# Fitting a helical minibinder to a phasin

The target is a phasin family protein from Geminicoccus, possibly a single domain of it.

Target sequence: MATNLFQPPKFDTDLFVAAQKRNVDAFTGASQIFADGLRALAQRQVEITQASMKQFMTDSQAFLTSKPTEVKPADMAGKVKSAYEAAVANAQELGNIVVKAQSDAMNVLNNAAVANFDDMKKVTVAS

The site is a largely hydrophobic surface, running along a helix from Val46 to Leu64, through a loop containing Val71, and onto the helical stretch from Pro73 to Val80. Against it we place a two-helix binder of 65 residues.

Starting binder: SELEELASEFNELSNEAIALFEEYAKLKEDPDGEDEADEVLKILRKVVRIMLKIVKKMMKILEEQ

Modelled complex:
């Protein structure tokens, strides 16, 4: 290794390492917030889907065992349409949960970026 | 994924079932439409049986997750 005859302005290694650790921690934290949000969405979607499927199975079995004179076409068409429309409304609610999880993750990253910028100011002032 | 394919198939069949229920209702109001209404009801029952099988498969997949 060559010996340096001149030294550039000191680089504060401790602040640089702290900034990089903060970036890693922020990325890990944002990833966890996003994963937790997706897990909550998946669980809610499963619960809503299972409830809708159980209702459809009940209505379908009643329809399949009914006599032709007992068939009320408007009631059955309404039930099928209602099940489909509920799934669409639930998908919209789940979309709102995803947007919030993404917003929370971006706030964590933004807070880490602000802190990292402040640390970089300290590095330049210390030199 | 298999769940996404089943859901898409269910959606297509649900649209068909709604149309068949509406057709059945119109034919039941027509004095001359009884034979055709019976035929539509047979088709509708077949569609609902397929939809029920799809829902049972989807429920099984969800339980395995």

All the structures and binding outcomes here come from computation; none has been measured. Each trial modifies the best design so far, which we call the template, and is compared with it.

## 1. Position 41

We begin in the binder's second helix, with phenylalanine in place of Leu41. Computed binding goes up. The leucine lies against the target's Phe63 and Pro68; the ring keeps both and reaches Val71, probably covering more of this nonpolar corner. Binder Lys28 also gains a hydrogen bond to the Val71 backbone. Phe41 enters the template.

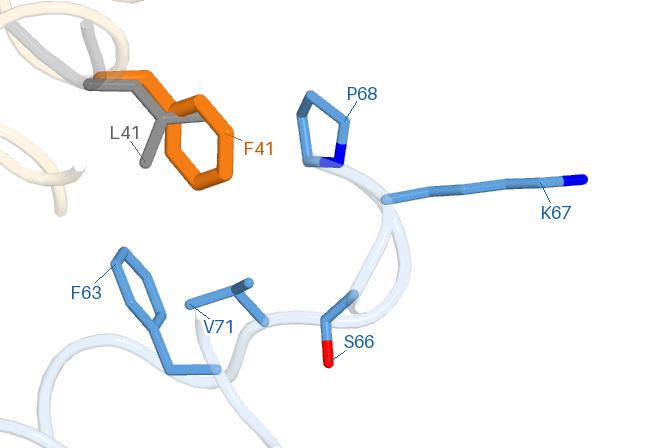
Phenylalanine in place of Leu41 near Phe63, Pro68 and Val71, with the old side chain gray, the new one orange and target residues blue. Only one of the repeated predictions is pictured each time, with dashes for its possible hydrogen bonds; the text counts only contacts that most of the models share.

## 2. Positions 41 and 49

Next come alanine in place of Phe41 and valine in place of Arg49, both in the second helix. The variant ranks lower. In the template, Phe41 touches target Phe63, Pro68 and Val71, while Arg49 rests on Leu64. Shortening both may remove useful packing, but the variant cannot be placed reliably on the target, so we cannot inspect its contacts. We keep the template.

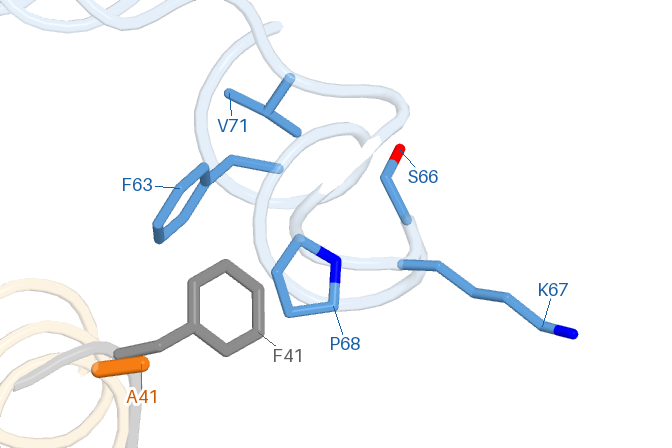
Alanine in place of Phe41, with target Phe63, Pro68 and Val71.

## 3. Position 21

In the first helix, leucine in place of Phe21 is predicted to be tolerated. The ring meets target Phe63, Met76 and Ala77, whereas leucine retains only Met76. Binder Asn11 also loses Tyr84, and Ile18 loses Val80 and Lys81. Those contacts appear dispensable, but with no gain, Phe21 stays.

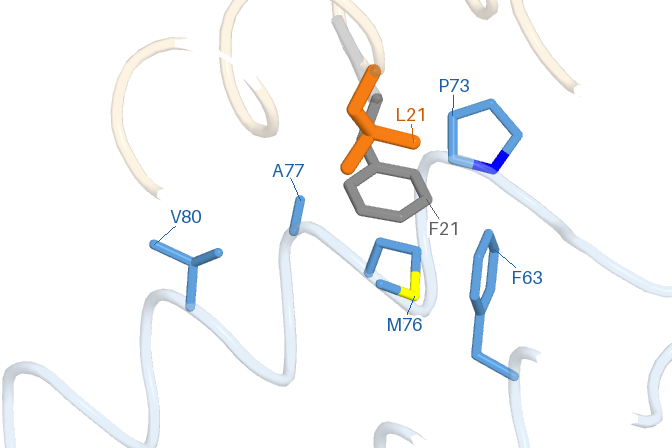
Leucine in place of Phe21, beside target Phe63, Met76 and Ala77.

## 4. Positions 25, 45 and 48

This trial puts isoleucine in place of Ala25 in the first helix, with valine in place of Arg45 and tyrosine in place of Val48 in the second. Predicted affinity decreases sharply. The original residues all face the target: Ala25 at Pro73, Arg45 at Phe63 and Leu64, and Val48 at Ser60, Phe63 and Leu64. Tyrosine could crowd that last space, but without a trustworthy modelled complex or separate replacements, the cause stays open. The variant is dropped.

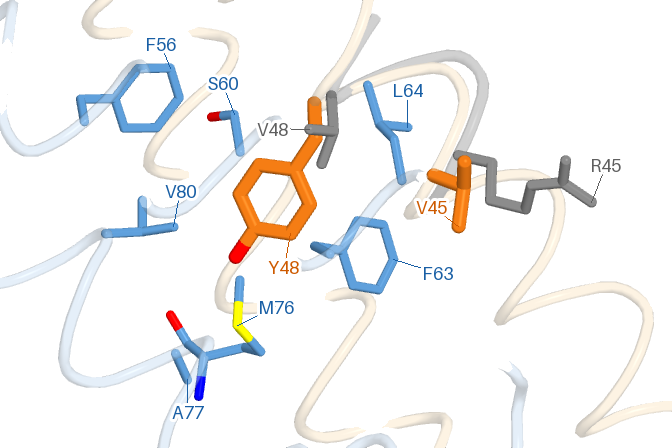
Tyrosine in place of Val48 and valine in place of Arg45, overlaid on the earlier design's pose near target Ser60, Phe63 and Leu64.

## 5. Positions 41 and 52

Now we take leucine in place of Phe41, restoring the starting residue, and tyrosine in place of Leu52, further along the same helix. Predicted binding is stronger. Tyr52 preserves leucine's contacts with target Met57 and Ser60, and adds packing and a hydrogen bond with Gln61. Leu41 gives up Val71, which binder Tyr24 now touches.

Since leucine was the less favored residue at 41 earlier, tyrosine is the likelier contributor: a ring with a hydroxyl suits this partly polar patch. Both replacements go forward.

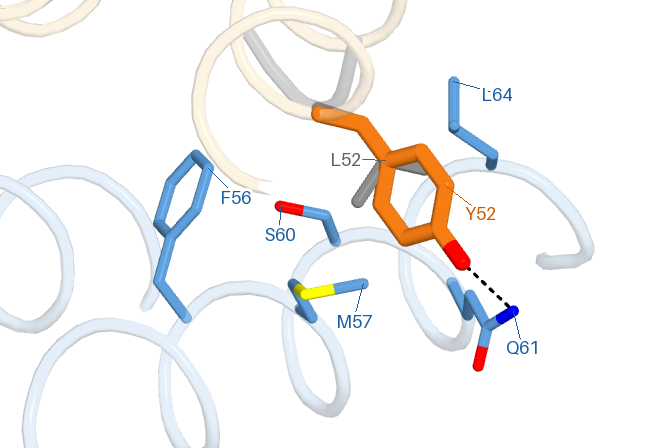
Tyrosine in place of Leu52, facing target Met57, Ser60 and Gln61.

## 6. Position 24

With tryptophan in place of Tyr24, in the first helix, computed binding goes down. Either ring lies against target Val71 and Pro73, and binder Leu44 even gains contact with Phe63. These contacts do not account for the decline. The template keeps its tyrosine.

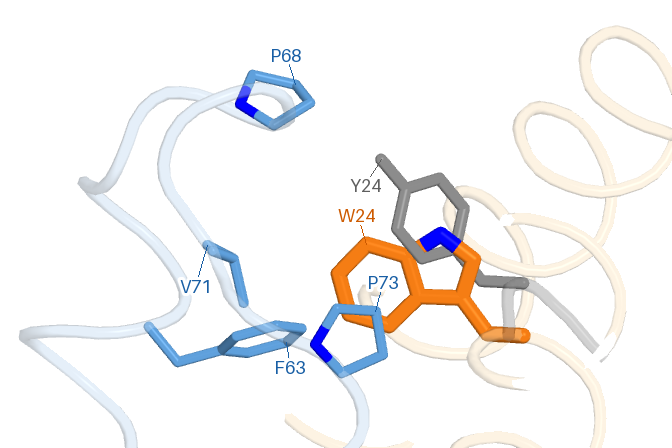
Tryptophan in place of Tyr24, next to target Val71 and Pro73.

## 7. Positions 24, 55 and 59

Here tryptophan in place of Tyr24 comes with alanine in place of Val55 and valine in place of Met59, both late in the second helix. The combination is predicted to be advantageous. Trp24 now reaches target Phe63 as well as Val71 and Pro73. Ala55 keeps Met53 and Met57 but releases Phe56, while Val59 retains Met53 and Lys54.

Elsewhere, binder Phe10 gains Met53 and Lys28 hydrogen-bonds to the Pro68 and Val71 backbones, while Tyr52 loses Gln61 and Arg45 loses its bond to the Ser66 backbone. Perhaps the smaller side chains let the binder settle differently, accommodating a tryptophan that was unfavorable alone. All three join the template.

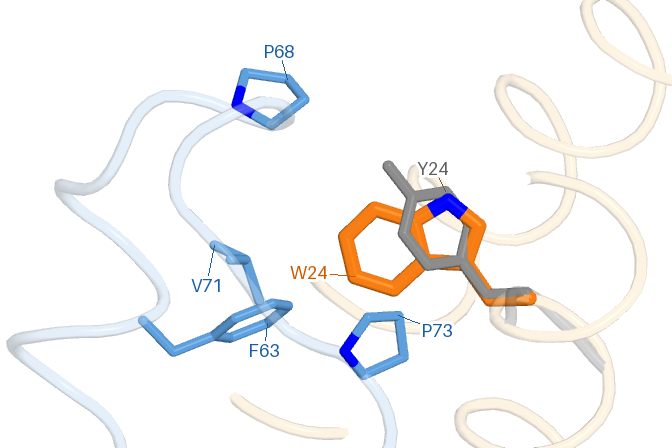
Tryptophan in place of Tyr24, among target Phe63, Val71 and Pro73.

## 8. Positions 25 and 28

Valine in place of Ala25 and tyrosine in place of Lys28, late in the first helix, leave predicted affinity about level. Both positions still touch target Pro73. Tyr28 exchanges lysine's backbone hydrogen bonds for packing on Lys72, while binder Ile18 and Phe21 shed some contacts. Gains and losses may cancel, and neither replacement is kept.

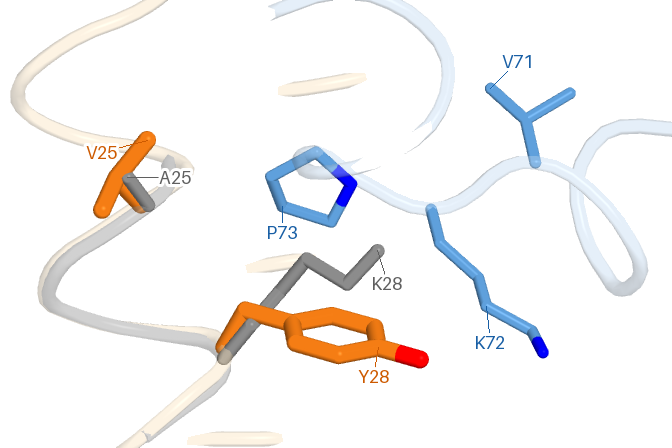
Tyrosine in place of Lys28 and valine in place of Ala25 near target Lys72 and Pro73, with the old binder overlaid on the new pose.

## 9. Positions 11, 28 and 52

We try glutamate in place of Asn11 and of Lys28 in the first helix, and glutamine in place of Tyr52 in the second. Computed binding holds steady. Position 11 loses target Tyr84, and Glu28 keeps Pro73 without the backbone hydrogen bonds. Gln52 trades packing on Met57 for hydrogen bonds to Ser60 and Gln61, suggesting that polar contacts can also serve there. The template stands.

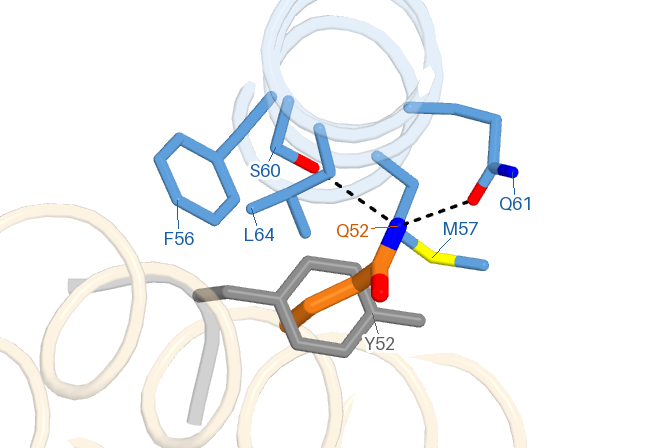
Glutamine in place of Tyr52, near target Met57, Ser60 and Gln61.

## 10. Positions 21, 23 and 28

Within the first helix, we combine leucine in place of Phe21, lysine in place of Glu23 and glutamate in place of Lys28. This design ranks higher. Leu21 holds target Pro73, Met76 and Ala77 but relinquishes Phe63 and Val80. Binder Leu44 gains Phe63 and Met76, perhaps using room the ring has vacated, while Ile18 loses Val80 and Lys81.

Glu28 again keeps only Pro73, Trp24 gains Lys72, and neither residue at 23 makes lasting target contact. Leu21 and Glu28 each appeared in earlier neutral trials, so no single replacement earns the credit. All three are carried forward.

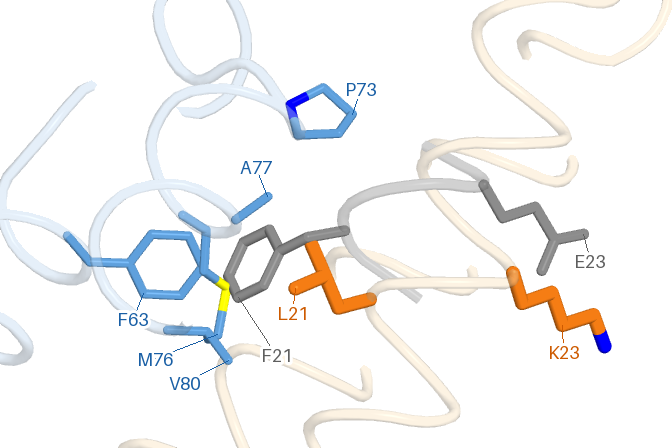
Leucine in place of Phe21 and lysine in place of Glu23, with target Phe63, Pro73, Met76 and Ala77.

## 11. Positions 34 and 60

Lysine in place of Glu34 and glutamate in place of Lys60, toward opposite ends of the second helix, are predicted to be tolerated. Neither position engages the target before or after, which probably explains why reversing their charges matters so little. We retain the template.

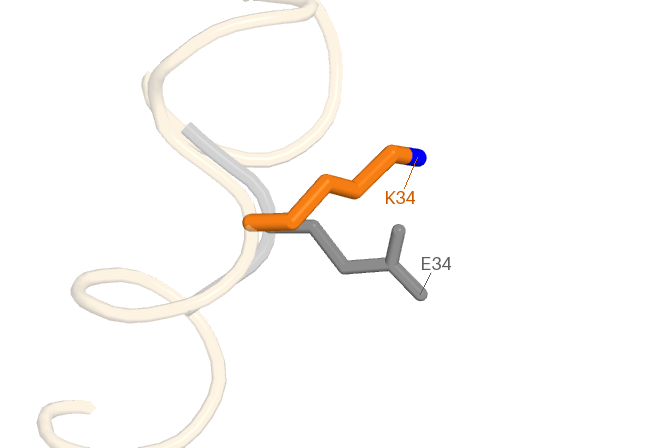
Lysine in place of Glu34, with no target residue close enough to draw.

## 12. Positions 36, 60 and 64

On the same helix, we test lysine in place of Glu36, glutamate in place of Lys60 and asparagine in place of Glu64. The ranking hardly moves. Old and new side chains alike lack steady target contacts and presumably face water. None is adopted.

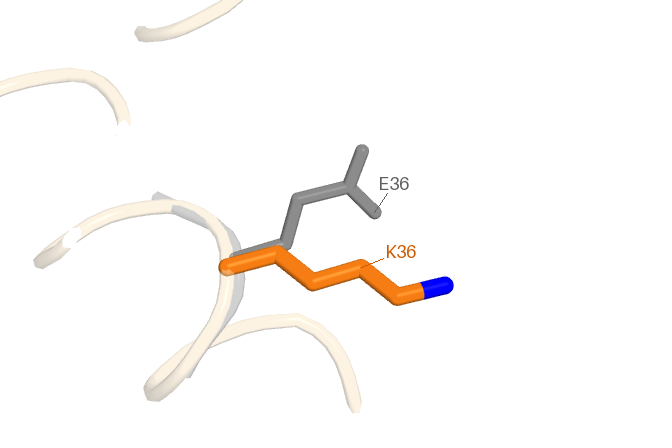
Lysine in place of Glu36, with no target residue nearby to show.

## 13. Positions 7 and 64

With serine in place of Ala7 early in the first helix and asparagine in place of Glu64 late in the second, predicted binding is essentially unchanged. Neither new polar group finds a stable partner on the target, and the original residues had none to lose. The template remains.

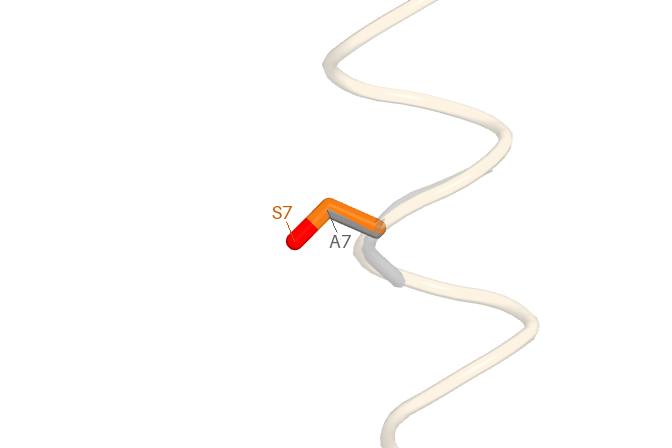
Serine in place of Ala7, too far from the target for any of its residues to appear.

## 14. Positions 24, 48 and 65

This trial uses isoleucine in place of Trp24, methionine in place of Val48 and, at the binder's tail, tyrosine in place of Gln65. The set is predicted to be severely damaging. Tryptophan spans target Phe63, Val71, Lys72, Pro73 and Met76; isoleucine touches only Pro73. Met48 keeps Phe63 but leaves Ser60 and Leu64 for Phe56, Met76 and Val80. Tyr65 settles on Val46, which glutamine only grazed.

Binder Ala25 also loses Pro73, and Arg45 its hydrogen bond to the Leu64 backbone. Losing the broad ring and lengthening residue 48 may both disturb the fit, though we cannot separate them. We discard the variant.

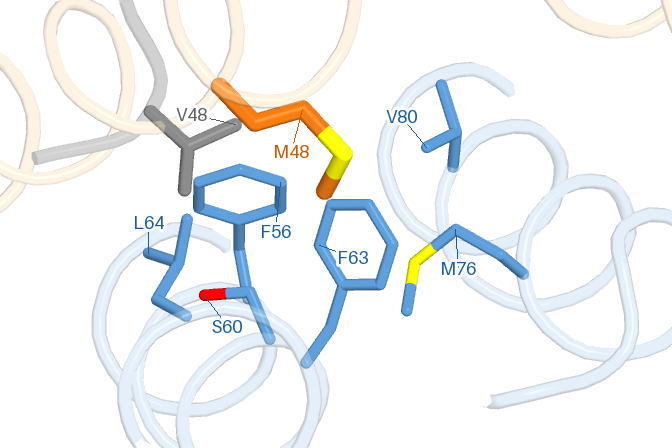
Methionine in place of Val48, surrounded by target Phe56, Ser60, Phe63, Leu64, Met76 and Val80.

## 15. Positions 52, 62 and 63

In the second helix, we put leucine in place of Tyr52 and tyrosine in place of both Leu62 and Glu63. Predicted affinity decreases. Leu52 keeps target Met57 and adds Ser60, while Tyr62 meets the same Val46, Thr49 and Gln50 as before. Tyr63 packs against and hydrogen-bonds to Lys54, but cannot form glutamate's salt bridge.

Binder Val59 also loses Lys54, and Ala55 shifts from Met53 to Phe56. The missing charge pair is one plausible cause; undoing Tyr52 is another. The template is unchanged.

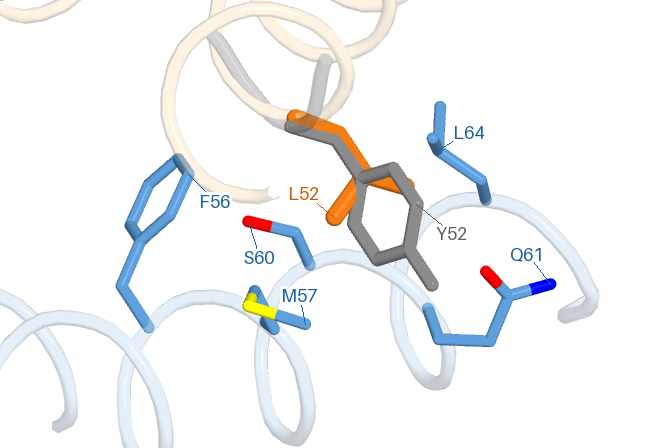
Leucine in place of Tyr52, alongside target Met57 and Ser60.

## 16. Position 9

Arginine in place of Glu9, in the first helix, makes no appreciable difference to computed binding. Neither side chain stays in touch with the target, so the reversed charge likely has little to act on. Glu9 stays.

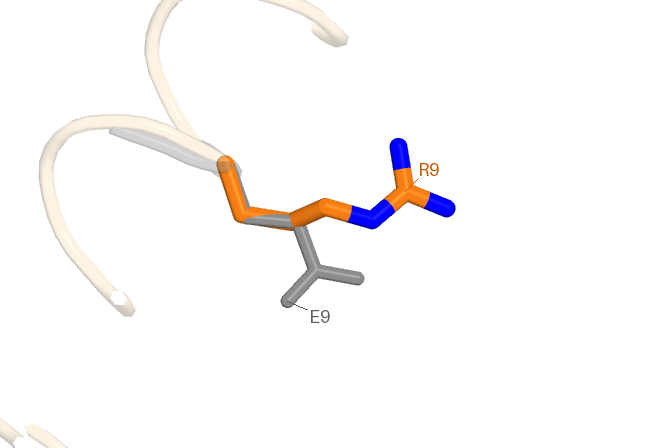
Arginine in place of Glu9, with no target residue in drawing range.

## 17. Positions 2 and 60

Arginine in place of Glu2, near the binder's beginning, and glutamate in place of Lys60, near its end, are predicted to be tolerated. Both positions remain without persistent target contacts, consistent with charges exposed to solvent. Neither replacement is retained.

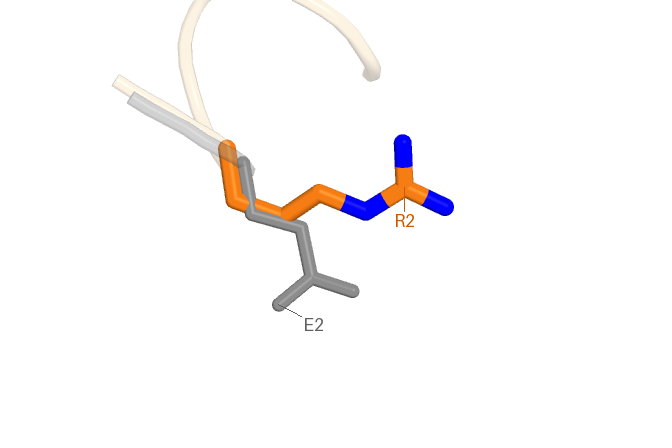
Arginine in place of Glu2, with no target residue near enough to include.

## What this target wants

The best design comes from trial 10. It carries Leu21, Lys23, Trp24, Glu28, Tyr52, Ala55 and Val59, ranks far higher than the start, and has a confidently predicted interface.

Final binder: SELEELASEFNELSNEAIALLEKWAKLEEDPDGEDEADEVLKILRKVVRIMYKIAKKMVKILEEQ

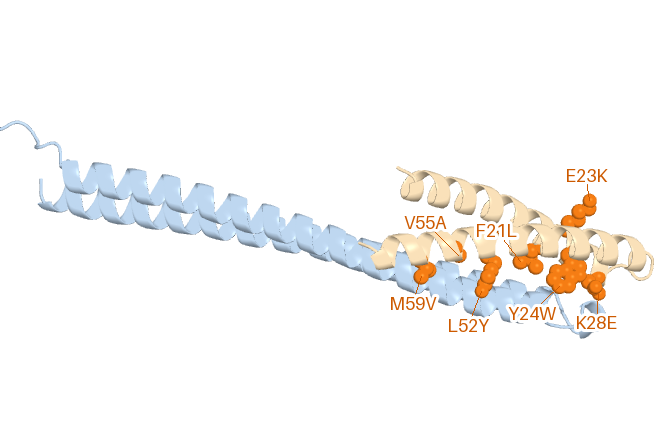
The final complex, with the target pale blue, the binder pale orange and side chains that differ from the start as orange spheres.

The predictions favor hydrophobic coverage around the target's Phe63, Pro73 and Met76. Binder Leu21, Leu41, Leu44 and a compact Val48 supply it, along with a broad aromatic at 24, where tryptophan is favored only in combination with Ala55 and Val59. Binder Arg45 adds hydrogen bonds to the backbone of Phe63 and Leu64.

Further along, the favored design sets small side chains at 55 and 59 against target Met53, with binder Phe10 and Met51 covering Phe56 and Leu62 resting near Val46. Position 52 suits a side chain with a polar tip, such as tyrosine or glutamine, and Glu63 offers a negative charge to target Lys54.

The predictions argue against enlarging 48, stripping 41 down to alanine, removing the ring at 24 or giving up that salt bridge, although each warning comes from combined replacements. Changing only residues outside the interface brings no computed gain. What the predictions favor is a set of side chains whose sizes fit the target together.